Q: The target is a bacterial PaaI family thioesterase.

Target sequence: VSAEKCQLTLTVKDVHKQPYGLVHGGLNGVLIETACSLGANENVPENTFAVGIDLQVNHLRSVHDGSLTVIATPDHSGKTLQVWEAKIYNADHQLTSVGRCTLTNK

Starting minibinder: HRRSLGMTLQELFELPVDLYIEYDRGRLDVEEIVERVERRVPIDDGIRRAFREDLERVDSLSSFILAFVKLYRDLRR

A model of the two together, with the target as the first chain:
């Protein structure tokens, strides 16, 4: 994770082994906002935090198992606002979701 | 800056995703989240208290992620 890029990898199978049942359909949004927020918070001074205030997600391809790779990169890094975009790929390198997160620096 | 916490940086940054899903569905409370984090990364009493307080104020995915951002910054010091 850095100010220029946040990359996360998640194995979908680990989620299905939880005793609480199935992961709900919001996984893409959680992955995208988490990756964007972690990257954005490397891009602010230590006593400042970037907090997500808007999230947009497109669900492009179904995923049922295997690993997912989330890559978040900045589009804009201003004093008050940051805009990050993220893309999710499956193990075959196919794009499964894209999104954008707007954060406010506090 | 070096992590001696027994997990990779990637594993540390992936932890909020799994925990939020269970938390949002009401399947974890704050104490259980703290316990799961401590299994992965030992934290001192001061950091644990701050993290617990942040988790008790969570009202969204954004505030949940922020609690972990603050935790990770404390661990780097």
């Amino acid at each position: 994770v850095s100010a220029e890029k946040c990359q996360l990898t998640l194995t979908v199978k680990d989620v299905h082994k939880q005793p609480y049942g199935l992961v709900h359909g919001g996984l893409n949004g959680v992955l995208i906002e988490t990756a964007c927020s972690l990257g954005a918070n490397e891009n602010v001074p230590e006593n400042t935090f970037a907090v997500g205030i808007d999230l947009q997600v497109n669900h492009l391809r179904s995923v049922h198992d295997g690993s997912l790779t989330v890559i978040a990169t900045p589009d804009h890094s201003g004093k008050t606002l940051q805009v990050w975009e993220a893309k999710i790929y499956n193990a075959d390198h196919q794009l499964t979701s894209v999104g954008r997160c707007t954060l406010t620096n506090k | 800056h070096r992590r001696s916490l027994g997990m990779t940086l990637q594993e540390l940054f992936e932890l909020p995703v799994d925990l939020y899903i269970e938390y949002d569905r009401g399947r974890l409370d704050v104490e259980e989240i703290v316990e799961r984090v401590e299994r992965r990364v030992p934290i001192d009493d001061g950091i644990r208290r701050a993290f617990r307080e942040d988790l008790e104020r969570v009202d969204s995915l954004s505030s949940f992620i922020l609690a972990f951002v603050k935790l990770y910054r404390d661990l780097r010091r």

A: All structures and shifts in binding described here are computed, not measured.

Q: The binder's F13, in its first helix, rests against the target's L8 and L38. What does F13→W do?

A: Predicted affinity stays about level, so the starting design remains the reference. Tryptophan keeps both leucine contacts and reaches the target's V1. There seems to be room for a larger ring, but little reward.

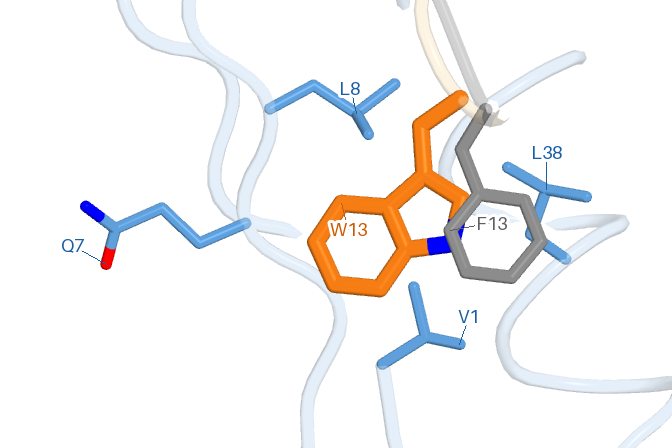
F13→W beside the target's V1, L8 and L38, with the old side chain gray, the new one orange and target residues blue. The close-ups each come from a single predicted structure, whose polar contacts are dashed; only those that persist from model to model count as bonds in the text.

Q: In the binder's fourth helix, S62 hydrogen-bonds to the target's E33 and the backbone of G52. What about S62→Q?

A: There is no real shift in predicted affinity, and serine stays. Glutamine keeps the E33 bond and trades the G52 bond for added contact with the target's E33 and V51, apparently an even exchange.

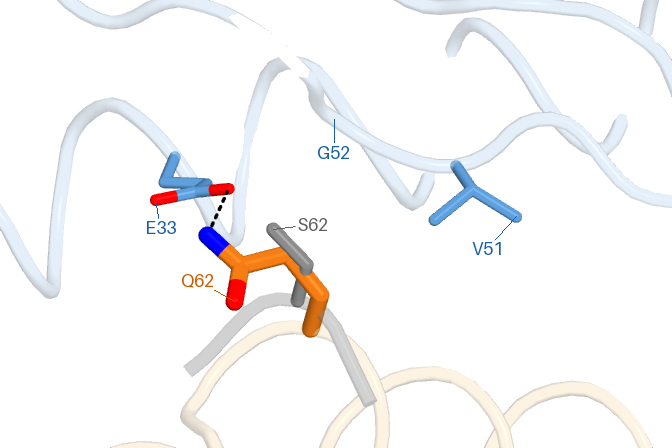
S62→Q with the target's E33, V51 and G52.

Q: One turn along, the binder's I65 lies against the target's helix at E33 and T34. How does I65→A fare?

A: Predicted affinity decreases. Alanine only grazes the target's S37, and its methyl group probably cannot fill the space that isoleucine occupies.

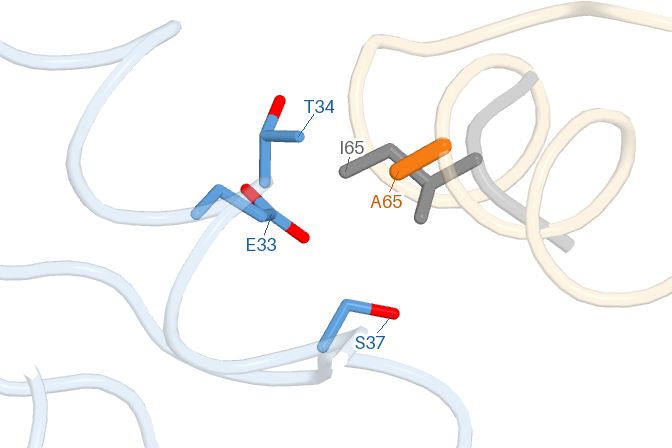
I65→A with the target's E33, T34 and S37.

Q: D29 sits in a binder loop and has no lasting contact with the target. What happens with D29→N?

A: Predicted affinity increases, and this candidate becomes the reference. Asparagine makes no lasting contact either. The change removes a negative charge, but the contacts do not explain the gain.

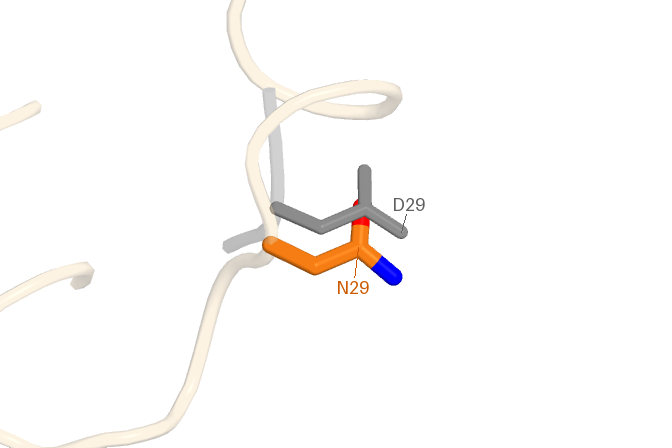
D29→N, with no target residue near enough to be drawn.

Q: The binder's L61, in the fourth helix, touches the target's V30 and E33. And L61→K?

A: It decreases predicted affinity. Lysine still meets V30 but loses E33, forming no salt bridge despite their opposite charges. The spot likely suits a branched, nonpolar side chain better.

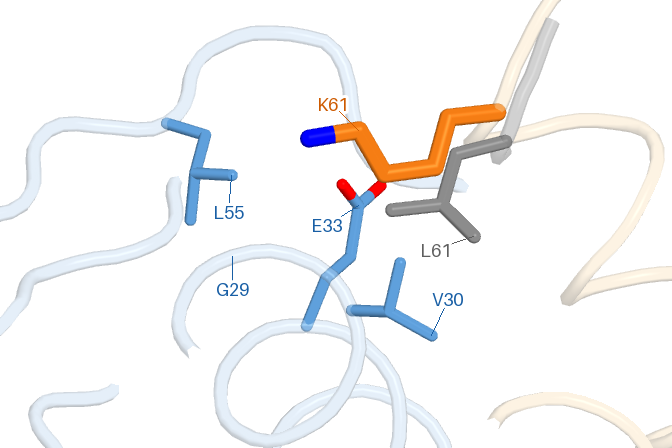
L61→K with the target's V30 and E33.

Q: The binder's L66 covers F49 and V51 on a target strand. What comes of L66→D?

A: A large decrease in predicted affinity. Aspartate touches the same two residues, but holding a charge against nonpolar side chains probably costs it favorable contact with water and offers nothing in return.

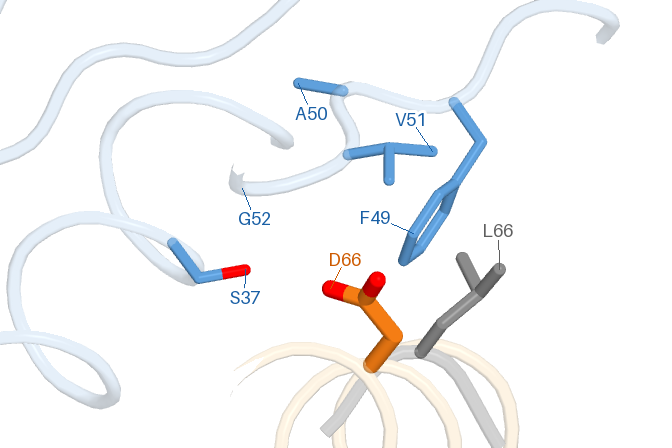
L66→D with the target's F49 and V51.

Q: What if the binder's L61, against the target's V30 and E33, undergoes L61→G?

A: Predicted affinity decreases sharply. With no side chain, glycine has no stable hold on the target, and it may also loosen the helix. Lysine's remaining contact with V30 could explain its milder loss.

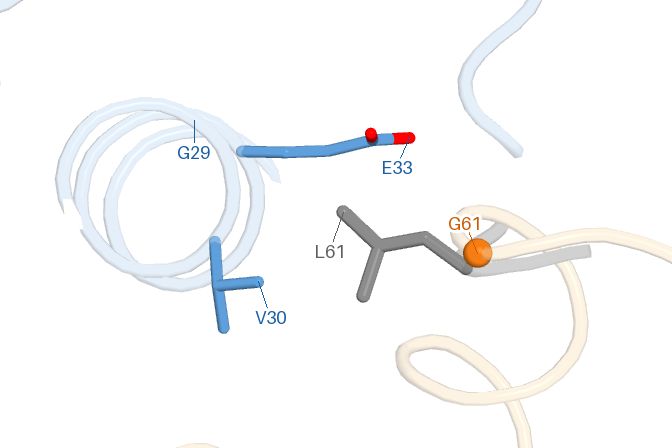
L61→G with the target's G29, V30 and E33.

Q: The binder's R73 hydrogen-bonds to the target's N41 and T48 backbones and N41 side chain, and leans on F49. How does R73→Y compare?

A: Here predicted affinity decreases. Tyrosine touches N41 and bonds to the target's E42, but gives up the backbone bonds and F49. One hydroxyl seems a poor substitute for arginine's several hydrogen-bond donors.

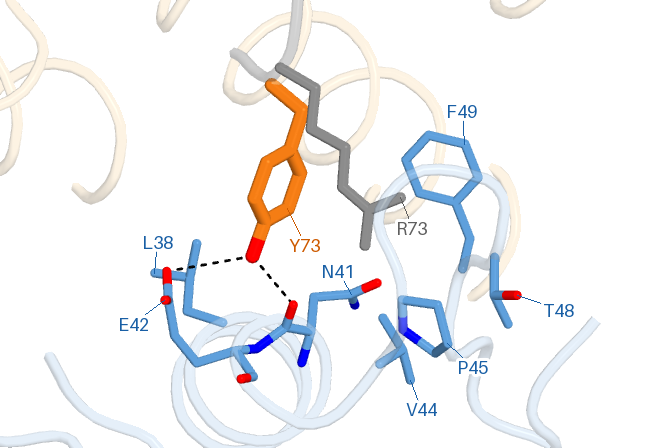
R73→Y with the target's N41, E42, T48 and F49.

Q: In the reference, R25 of the binder's first helix hydrogen-bonds to the backbone of the target's V15. What does R25→L bring?

A: A decrease in predicted affinity. Leucine's side chain cannot donate that bond and finds no other steady partner, which likely accounts for the loss.

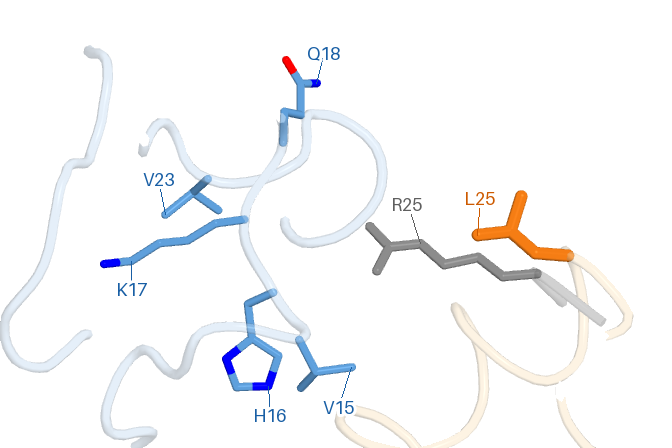
R25→L with the target's V15, H16 and K17.

Q: The binder's V69, in the fourth helix, sits against the target's N41 and F49. What about V69→H?

A: Predicted affinity decreases. Histidine keeps both contacts, reaches the target's L38, and hydrogen-bonds to its S37 and N41. Across the interface, though, the binder's Q10 lets go of the target's T9. A rigid, polar ring may fit awkwardly enough to shift the binder.

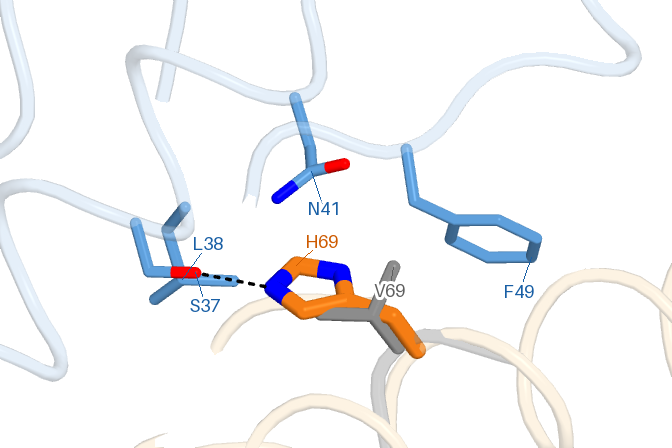
V69→H with the target's S37, L38, N41 and F49.

Q: I21, in the binder's first helix, contacts the target's V15 and H16. How does I21→A do?

A: The candidate's predicted affinity decreases. Alanine loses both contacts and just brushes the target's Q18, so it is probably too short to cover this patch.

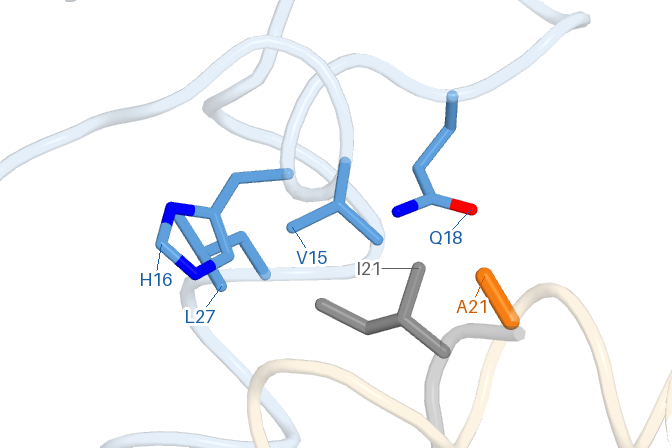
I21→A with the target's V15, H16 and Q18.

Q: The binder's L61 lies on the target's V30 and E33. What is the result of L61→Q?

A: Predicted affinity decreases, although glutamine keeps V30 and hydrogen-bonds to E33. Together with lysine and glycine, this suggests that leucine's nonpolar bulk matters more than a polar partner for the glutamate.

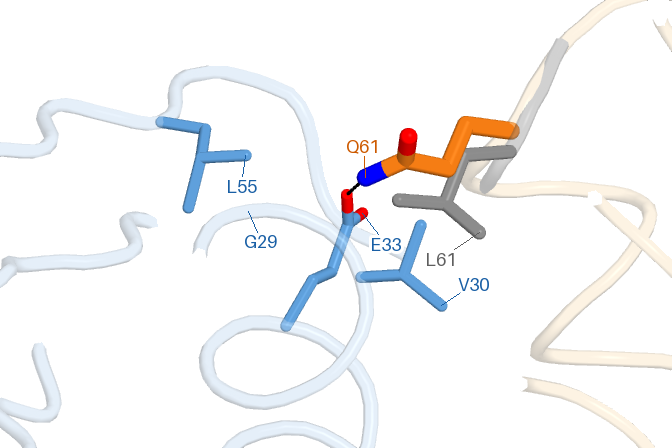
L61→Q with the target's V30 and E33.

Q: The binder's Q10, in the first helix, rests on the target's T9 and hydrogen-bonds to its backbone. And Q10→W?

A: The decrease in predicted affinity is large. Tryptophan settles on nothing, and the binder's nearby F13 loses the target's L31 and T34. The bulky ring likely both forfeits the backbone bond and disturbs the neighboring fit.

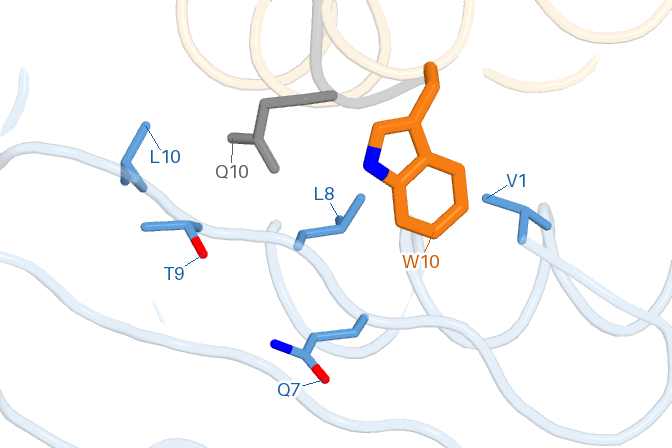
Q10→W with the target's L8, T9 and L10.

Q: The binder's S62 bonds to the target's E33 and G52. What happens with S62→F?

A: Predicted affinity decreases steeply. Phenylalanine touches the target's E33 and the stretch from G52 to L55, yet makes neither hydrogen bond. Since glutamine keeps the E33 bond and is tolerated, losing that bond or crowding the site with a rigid ring may be the cause.

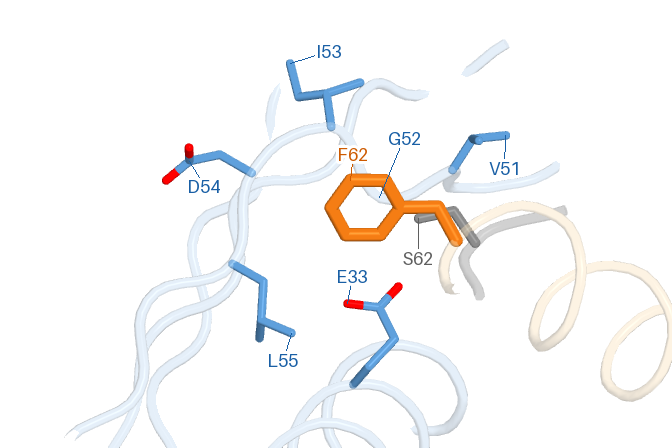
S62→F with the target's E33, G52, I53, D54 and L55.

Q: K70, in the binder's fourth helix, lies along the target's F49. How does K70→H fare?

A: It brings a decrease in predicted affinity. Histidine hardly reaches F49. Lysine's long hydrocarbon stem probably covers the ring in a way the shorter side chain cannot.

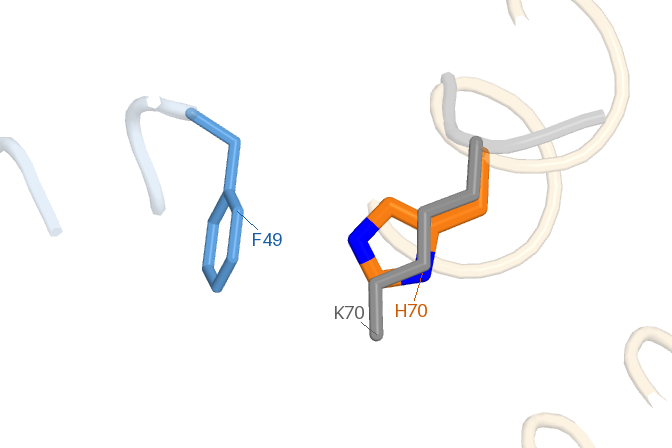
K70→H with the target's F49.

Q: What about Q10→R, replacing the binder glutamine that bonds to the backbone of the target's T9?

A: Predicted affinity decreases. Arginine can donate hydrogen bonds but, like tryptophan, finds no consistent contact here. Glutamine's length and amide group seem well matched to this strand.

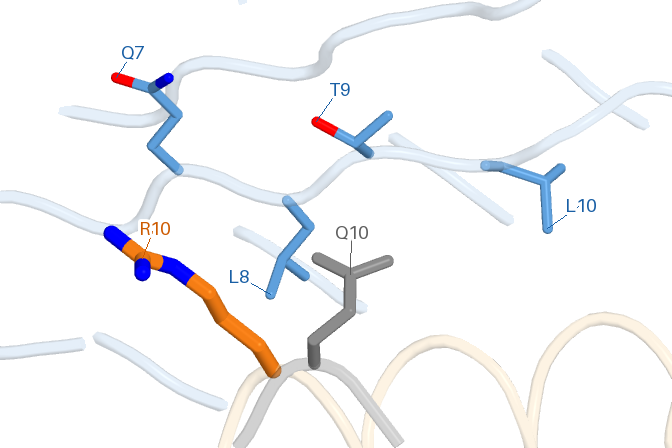
Q10→R with the target's Q7, L8 and T9.

Q: Y20, in the binder's first helix, touches the target's V30. What does Y20→F do?

A: It decreases predicted affinity. Phenylalanine still touches V30, and the missing hydroxyl has no evident target partner. The binder's E14 slips off the target's L10, but the contacts give no clear reason for the result.

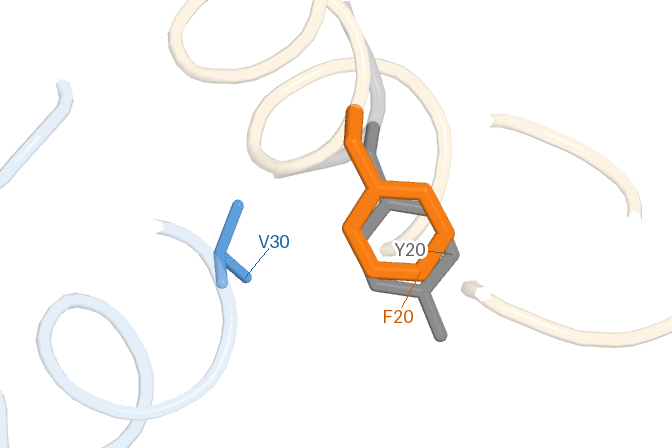
Y20→F with the target's V30.

Q: The binder's I65 sits against the target's E33 and T34. How about I65→S?

A: Predicted affinity decreases greatly. Serine only skims the target's T34 and S37. Like alanine it probably leaves a gap, and its polarity and weaker preference for helices may add to the cost.

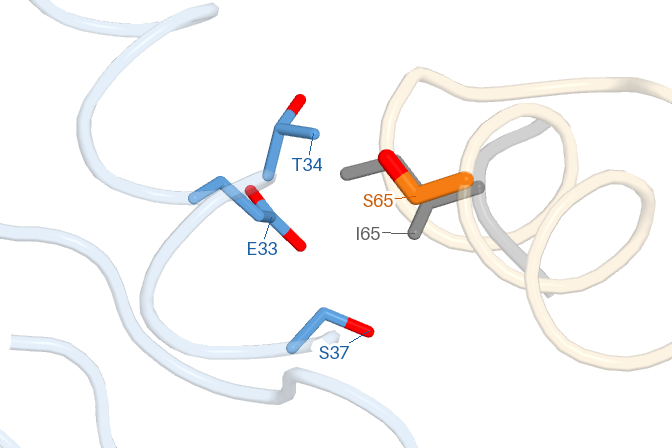
I65→S with the target's E33, T34 and S37.

Q: The binder's V69 touches the target's N41 and F49. What comes of V69→M?

A: Predicted affinity increases, making this candidate the reference. Methionine keeps both contacts and adds the target's L38. Histidine reaches L38 too, so the advantage likely lies in doing so with a flexible, nonpolar chain. Elsewhere, the binder's R2 gains a salt bridge to the target's E46 and the binder's R25 bonds to the target's K17 backbone, while the binder's R73 loses its bonds to N41.

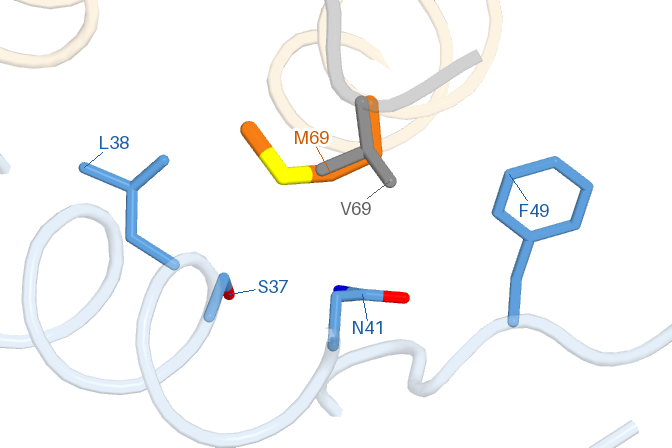
V69→M with the target's L38, N41 and F49.

Q: Which design comes out best overall?

A: The one carrying D29→N and V69→M. Its predicted affinity is far above that of the start, and its interface is modelled with confidence.

Final sequence: HRRSLGMTLQELFELPVDLYIEYDRGRLNVEEIVERVERRVPIDDGIRRAFREDLERVDSLSSFILAFMKLYRDLRR

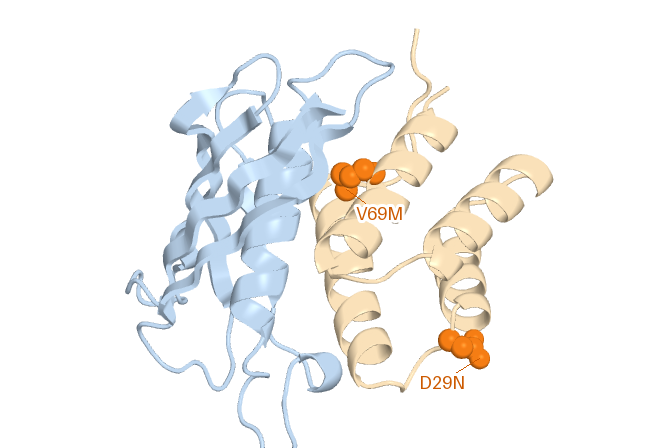
The final complex, with the target pale blue, the binder pale orange and side chains that differ from the start as orange spheres.

Q: What does this target want from a binder?

A: The predictions favor substantial nonpolar side chains along the binder's fourth helix: L61 and I65 against the target's helix around V30 to T34, L66 over its F49 and V51, and M69 among its L38, N41 and F49. The stem of the binder's K70 also covers F49. In the first helix, they favor an aromatic ring at 13 by the target's L8 and L38, tyrosine at 20 by its V30, and isoleucine at 21 by its V15.

Around that core, they favor hydrogen bonds, many to the target's backbone: the binder's Q10 to T9, R25 to V15 and K17, R73 to E46 and T48, and serine or glutamine at 62 to the E33 side chain. Asparagine is preferred to aspartate at binder position 29, for no evident reason.

They argue against shrinking the nonpolar anchors, putting charged or polar groups in their place, or setting large rings at binder positions 10 and 62. Extra contacts alone do not ensure higher predicted affinity.